# Mutations in a nanobody modelled against a LytTR family domain

A histidine stood out on a β-strand of the target, a LytTR family DNA-binding domain-containing protein from Bacteroidaceae, in a site made of strands and adjoining loops. The binder was a 125-residue nanobody (VHH), numbered sequentially along its chain rather than by an antibody scheme. All structures and binding effects were model predictions, and experiments might show something different.

Target sequence: MTIPNVSIPLSDILYIEALGNYVKIVRISGGHVLTRSNLKAIADLLPDEAFLRIHRSYVIAVGRVEQFTKNQVKLTGKDVVLPIGDCYAAQVIAVLSGSV

Starting nanobody: QVQLVESGGGVVQPGRSLRLSCAASGSISSIGVMGWYRQAPGKQRELVASIFSEIDETNYADSVKGRFTISRDNSKNTMYLQMNSLKPEDTAVYYCYASEDAVVDSDRPPEDPYWGQGTQVTVSS

Here is the predicted structure of the unmutated complex.
């Protein structure tokens, strides 16, 4: 994924968080990138099979899901737990339960 | 087109506190992030803290987390760094910086930021 002045390997993206007029792209390798954008615009740059929007404020790397429940997802490596939005729950559970 | 003026540096004993100020002037409407770097003798300039103008987001180097607090007074176009529990390894020239609304990578300095002239902080017994 390329944004102005920064190229971010897809394999290094753990999750993406919306913060007002910014998105925060959290890296597996450590640290993050903040850029002025919205979550839809960033998600449109990502392959649908590898990344999943779970909340109005969160997109996750599906391959990094350690555990999930009806209302939250735990990601590997960083002890990260993120909420699943009510409007996203059915779709998220379907994707995470049926990942083939 | 942006001028940054630091103040508040000095010589203090370990365990004491200092507050740095950075006043911004000029064409500041496009500035989205401000912060502090420091450079100790013989070392590279390193990020200390940063703060965003439009969101409640701050970033700190691990070495200063819990001891330093960055804040901003938009009515005065001034950013502050409260430095508590100062240690000898905090000795450095502290530089204020400002960046336009661009990509900010926590691992790399922004490209072409505005810099202040620096203020010396010395922590010595």
């Amino acid at each position: 994924m390329t944004i102005p002045n920064v190229s971010i390997p897809l394999s290094d993206i753990l999750y993406i968080e919306a913060l007002g007029n910014y998105v925060k792209i959290v890296r597996i390798s450590g640290g993050h990138v903040l850029t002025r954008s919205n979550l839809k615009a960033i998600a449109d740059l990502l392959p649908d099979e590898a990344f999943l929007r779970i909340h109005r404020s969160y997109v996750i790397a599906v391959g990094r899901v350690e555990q999930f429940t009806k209302n939250q997802v735990k990601l590997t490596g960083k002890d990260v737990v993120l909420p699943i939005g009510d409007c996203y729950a059915a779709q998220v559970i379907a994707v995470l339960s049926g990942s083939v | 087109q942006v001028q940054l003026v630091e103040s508040g540096g000095g010589v203090v004993q370990p365990g004491r506190s200092l507050r740095l100020s950075c006043a911004a002037s000029g064409s500041i409407s496009s500035i989205g992030v401000m912060g502090w770097y420091r450079q100790a003798p013989g070392k590279q300039r390193e990020l200390v803290a940063s703060i965003f103008s439009e969101i409640d987001e701050t970033n700190y180097a691990d070495s200063v987390k819990g001891r330093f607090t960055i804040s901003r007074d938009n009515s005065k176009n001034t950013m502050y760094l409260q430095m508590n529990s100062l240690k000898p390894e905090d000795t450095a020239v502290y530089y204020c910086y400002a960046s336009e609304d661009a990509v900010v990578d926590s691992d790399r300095p922004p490209e072409d930021p505005y810099w202040g002239q620096g203020t010396q902080v010395t922590v010595s017994s």

Each trial mutated the best design so far, called the template, and was compared with it. The starting nanobody could not be placed on the target with confidence.

## Trial 1. D105S

D105S removed a negative charge from the binder's CDR3, where no contacts could yet be assigned. The variant ranked lower, and the starting design remained the template. The variant also lacked a reliable pose, so no interaction could be identified to explain the difference.

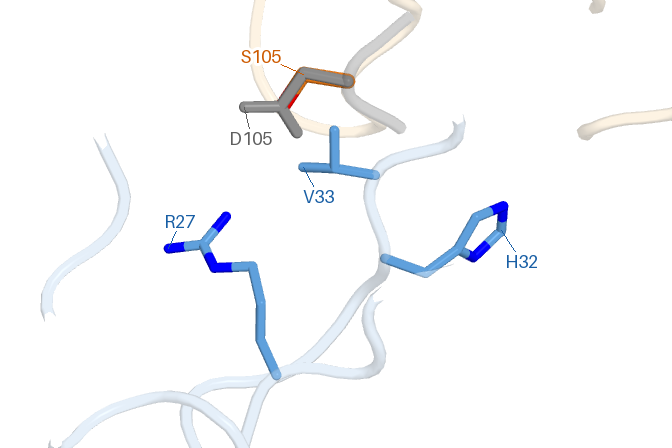
D105S near target R27, H32 and V33, with the old side chain in gray, the new one in orange and target residues in blue. Dashes in these pictures mark polar contacts in a single prediction; some don't hold up in repeat predictions, and the text doesn't count them.

## Trial 2. V103I + D107N

V103I enlarged a hydrophobic CDR3 side chain, and D107N replaced a nearby acid with an amide; neither original residue had defined contacts. Predicted binding was improved, and the double mutant became the template.

A confident pose emerged, with I103 resting against target N5, V6 and T35, and N107 hydrogen-bonded to the backbone of target G30. Added nonpolar surface and a new hydrogen-bond donor could both have helped, but this trial did not separate them.

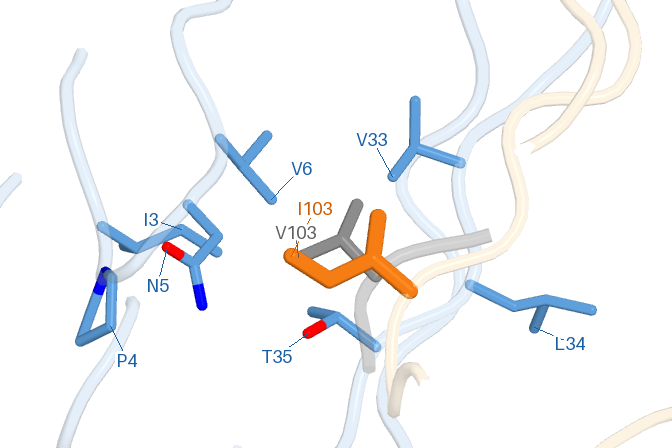
V103I with surrounding target residues, including N5, V6 and T35.

## Trial 3. I55P + N107P

Prolines replaced CDR2 residue I55, which lay against target L19 and Y22, and CDR3 residue N107, the partner of target G30. The variant ranked far lower and was discarded.

The complex could no longer be modelled reliably. Proline restricts the backbone and cannot donate a hydrogen bond, so it may have distorted either loop while removing useful contacts. Neither mutation could be blamed individually.

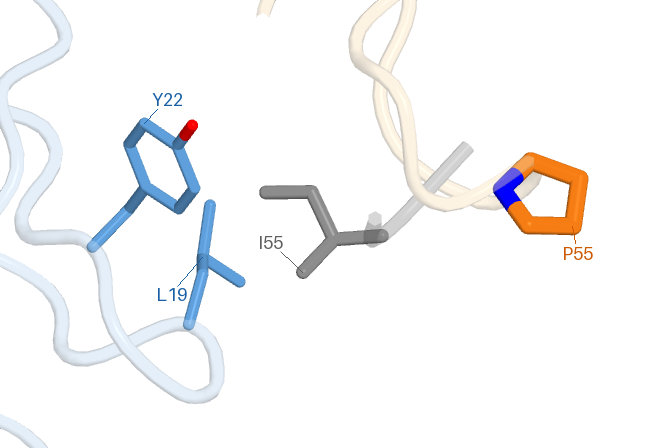
I55P near target L19 and Y22, with the variant superimposed on the earlier design's pose.

## Trial 4. I103P

I103P put a ring in place of the CDR3 isoleucine that touched target N5, V6 and T35. Predicted binding was essentially unchanged, and the template kept I103.

Proline reached the same target residues. Binder D101 gained packing and a salt bridge with target R36, while binder A102 lost its backbone hydrogen bond to R36 and binder E54 lost its packing on target Y22. These changes may have offset one another.

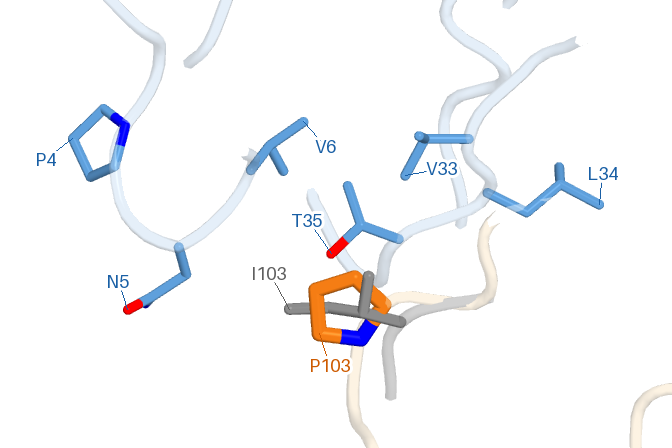
I103P beside target N5, V6 and T35.

## Trial 5. D105N + S106G

In CDR3, D105N neutralized an aspartate that formed a salt bridge with target R27 and touched V33. S106G removed the side chain of a serine that leaned on target H32 and hydrogen-bonded to its backbone. Together they greatly reduced predicted binding and were not retained.

No dependable pose remained. Loss of the charge pair, loss of the serine hydroxyl or the added flexibility of glycine could each have loosened this segment.

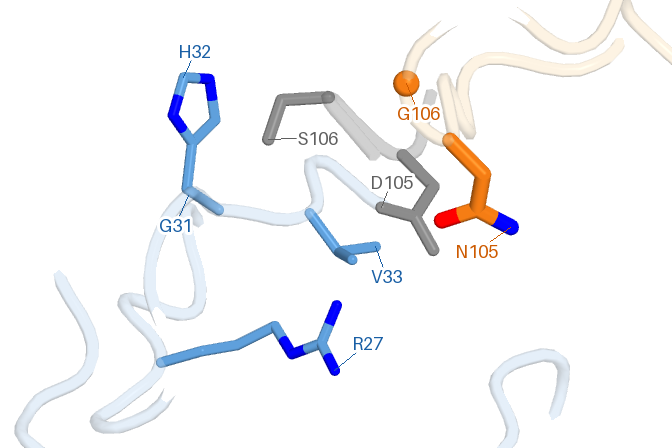
D105N + S106G with target R27, G31, H32 and V33.

## Trial 6. N107D

N107D restored the original aspartate at the CDR3 position that hydrogen-bonded to target G30, leaving V103I as the only change from the start. This design ranked lower, so N107 stayed.

The pose became uncertain again, indicating that V103I alone was insufficient and that asparagine contributed to the gain in trial 2. An amide can donate a hydrogen bond to a backbone carbonyl, whereas a carboxylate cannot, which plausibly explained the preference.

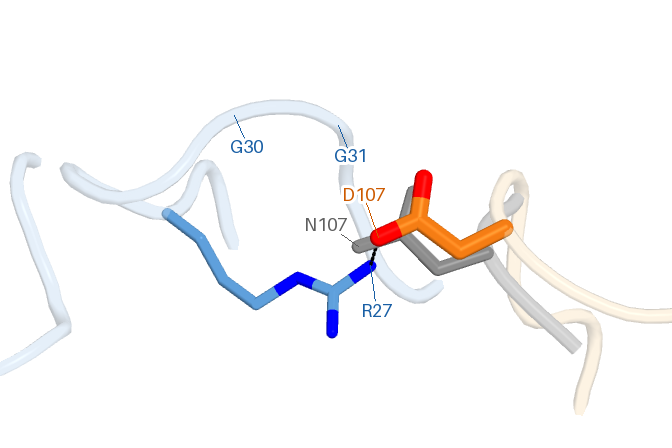
N107D near target R27, G30 and G31.

## Trial 7. I103D

I103D introduced a charge where the CDR3 isoleucine met target N5, V6 and T35. The ranking stayed about the same, and the template was kept.

Aspartate gave up N5 and V6 but packed against T35 and hydrogen-bonded to both T35 and the backbone of target R36. Binder A102 gained contact with target Y22 and lost its backbone bond to R36. Polar interactions apparently compensated for lost packing, suggesting that position 103 did not have to be hydrophobic.

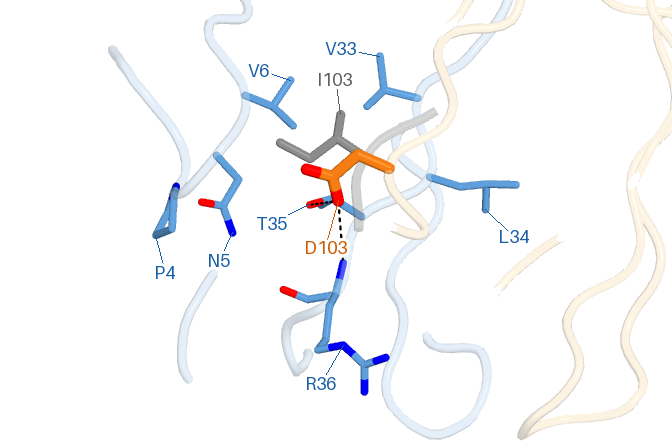
I103D among target N5, V6, T35 and R36.

## Trial 8. N59S

N59S shortened a CDR2 side chain that rested on target H32. It left predicted binding roughly unchanged and was not adopted. Serine only grazed the histidine, which suggested that this contact contributed little.

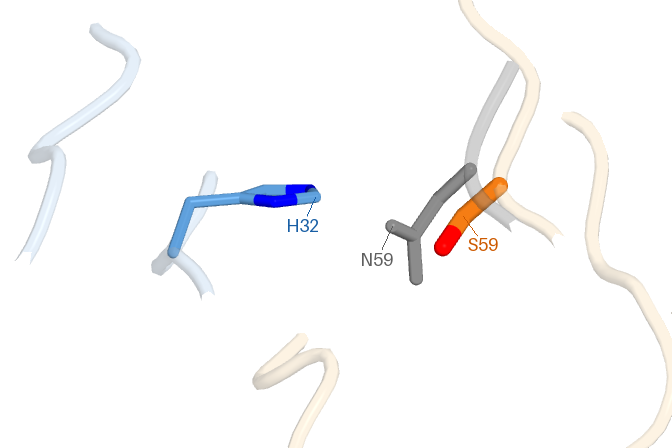
N59S next to target H32.

## Trial 9. F52V

F52V exchanged an aromatic ring in CDR2, packed against target Y22 and L34, for a small branched side chain. The variant ranked far higher and became the template.

Valine maintained contact with Y22 and L34. Binder E54 gained a hydrogen bond to target N21 and binder E57 came against target K24, although the backbone bond between binder A102 and target R36 disappeared. Phenylalanine had probably been too bulky, and valine may have let the rest of CDR2 settle onto the target.

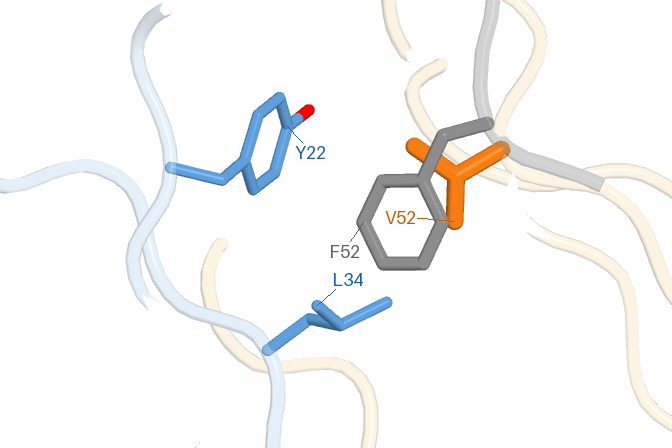
F52V with target Y22 and L34.

## Trial 10. S106Y

S106Y placed a large aromatic residue at the CDR3 serine that touched target H32 and hydrogen-bonded to its backbone. Predicted binding was sharply reduced, and serine was retained.

Tyrosine still packed on H32 but lost the hydrogen bonds. The binder's D105 salt bridge to R27, N107 bond to G30 and E57 packing on K24 also vanished. New contacts from binder E54, E57 and A102 to target N21, H32 and R36, respectively, did not compensate. The ring likely displaced the surrounding stretch of CDR3.

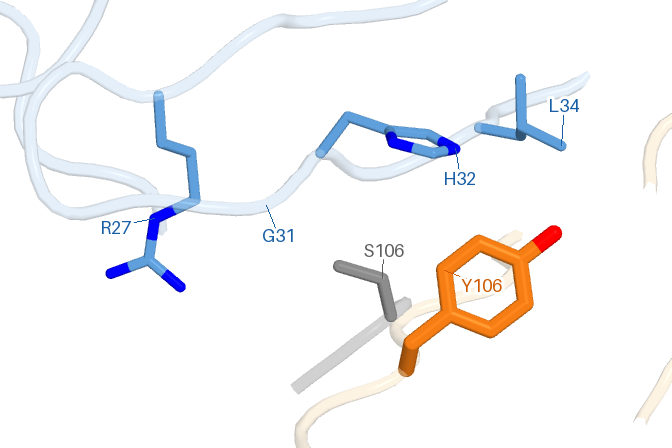
S106Y near target R27, G31, H32 and L34.

## Trial 11. D105F

D105F substituted a hydrophobic ring for the CDR3 aspartate that paired with target R27 and contacted V33. The design ranked much lower and was dropped.

It had no trustworthy pose. Phenylalanine could not form the salt bridge and may also have crowded the site. Together with the serine and asparagine variants, this pointed to a preference for negative charge at position 105.

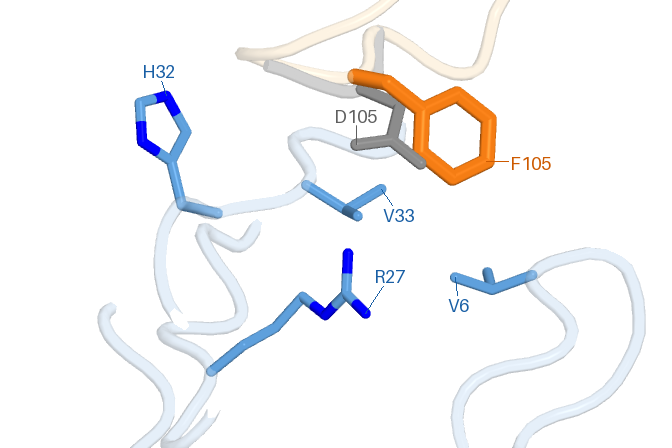
D105F with target V6, R27, H32 and V33.

## Trial 12. V104I

V104I added a methylene group to the CDR3 residue whose backbone hydrogen-bonded to that of target L34. Predicted binding was improved, and I104 was carried forward.

The backbone bond persisted and no new contact appeared, so the contacts did not explain the gain. Isoleucine, like valine, favors extended backbones and might have filled nearby space better.

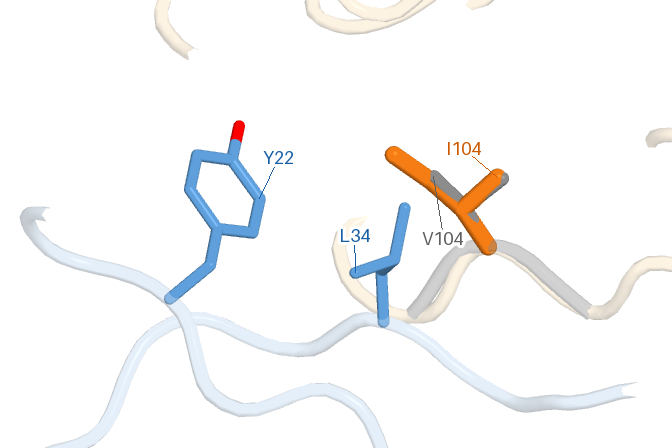
V104I beside target Y22 and L34.

## Trial 13. A102W

A102W greatly enlarged a CDR3 residue that only brushed target L34, T35 and R36. The mutant ranked lower, leaving the template as it was.

Tryptophan packed against R36 and formed a backbone-to-backbone hydrogen bond with it. These added contacts did not account for the decline, although accommodating the indole may have strained the loop.

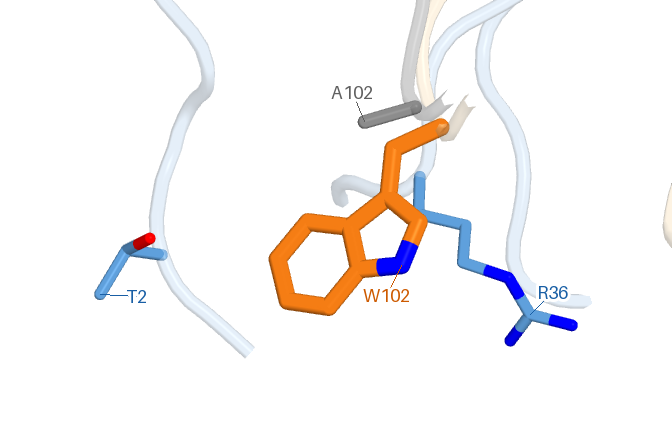
A102W near target T2 and R36.

## Trial 14. S106Q

S106Q lengthened the CDR3 serine that lay against target H32 and bonded to its backbone, while keeping it polar. A large reduction in predicted binding followed, and the mutation was rejected.

Glutamine preserved those interactions, added a further hydrogen bond to H32 and touched target G31. The contacts alone therefore offered no explanation. Since tyrosine had also fared poorly, the position probably suited a short side chain.

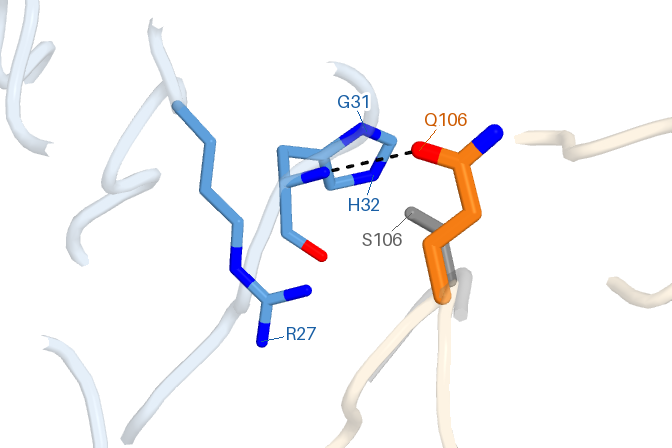
S106Q with target R27, G31 and H32.

## Trial 15. I103F

I103F introduced an aromatic ring at the CDR3 isoleucine, which in this template touched target N5 and V6. The variant ranked far below the template and was set aside.

Phenylalanine left N5 and V6 and packed on target V33 instead. Because proline and aspartate had been tolerated in an earlier template, size seemed a more likely limit here than polarity.

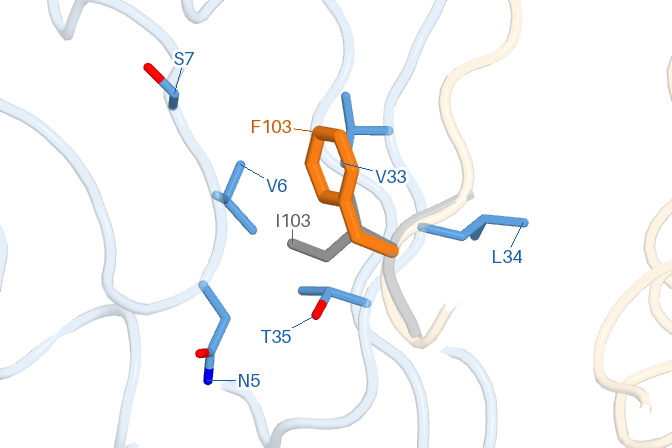
I103F among target N5, V6, V33 and T35.

## Trial 16. E54F + D105F

Phenylalanines replaced two binder acids. E54 in CDR2 had formed a salt bridge with target R36, hydrogen-bonded to N21 and touched Y22; D105 in CDR3 had paired with target R27 and touched V33. Predicted binding was severely reduced, and neither mutation was kept.

The variant could not be positioned confidently. Losing both charge pairs was a plausible cause, but D105F alone had already been highly unfavorable, so the effect of E54F remained unresolved.

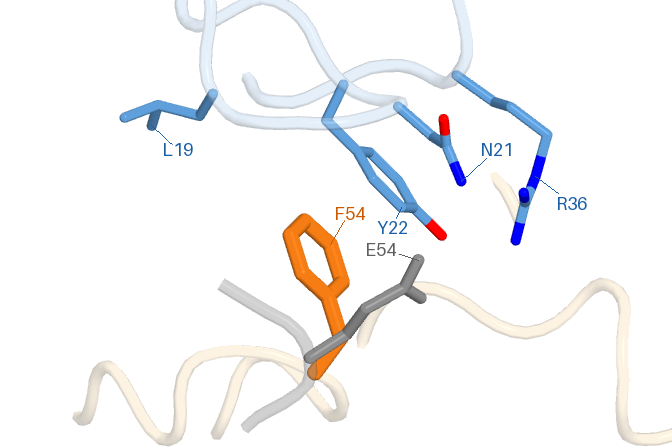
E54F with target L19, N21, Y22 and R36.

## The best design and the target's preferences

The best design came from trial 12 and carried F52V + V103I + V104I + D107N. It ranked far higher than the start and had a confidently predicted interface.

Final nanobody: QVQLVESGGGVVQPGRSLRLSCAASGSISSIGVMGWYRQAPGKQRELVASIVSEIDETNYADSVKGRFTISRDNSKNTMYLQMNSLKPEDTAVYYCYASEDAIIDSNRPPEDPYWGQGTQVTVSS

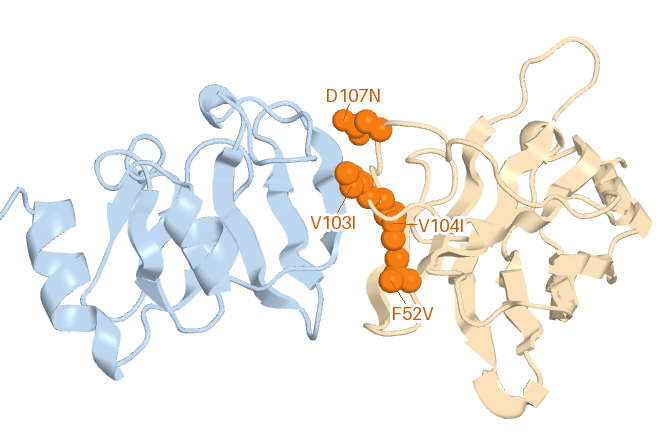
The final complex, with the target in pale blue, the binder in pale orange and side chains that differ from the start as orange spheres.

The predictions favored a CDR3 lying along the target strand, with binder I104 and S106 making backbone hydrogen bonds to target L34 and H32. Isoleucine was preferred over valine at 104, as were an aspartate at 105 facing target R27, a small serine at 106 and an amide at 107 for the target G30 backbone. Position 103 accepted compact side chains of varied chemistry.

In CDR2, the predictions favored valine over phenylalanine at 52, which joined I55 on the hydrophobic patch formed by target L19, Y22 and L34. Binder E54 and E57 paired with target R36 and K24, although neither was tested alone, and N59 appeared to matter little.

The changes to avoid, according to the predictions, were aromatic bulk at binder positions 52, 102, 103, 105 and 106, a long polar residue at 106, loss of charge at 105, aspartate at 107, and the combined prolines at 55 and 107. Compact side chains that preserved the backbone pairing were generally favored over larger ones that merely added contacts.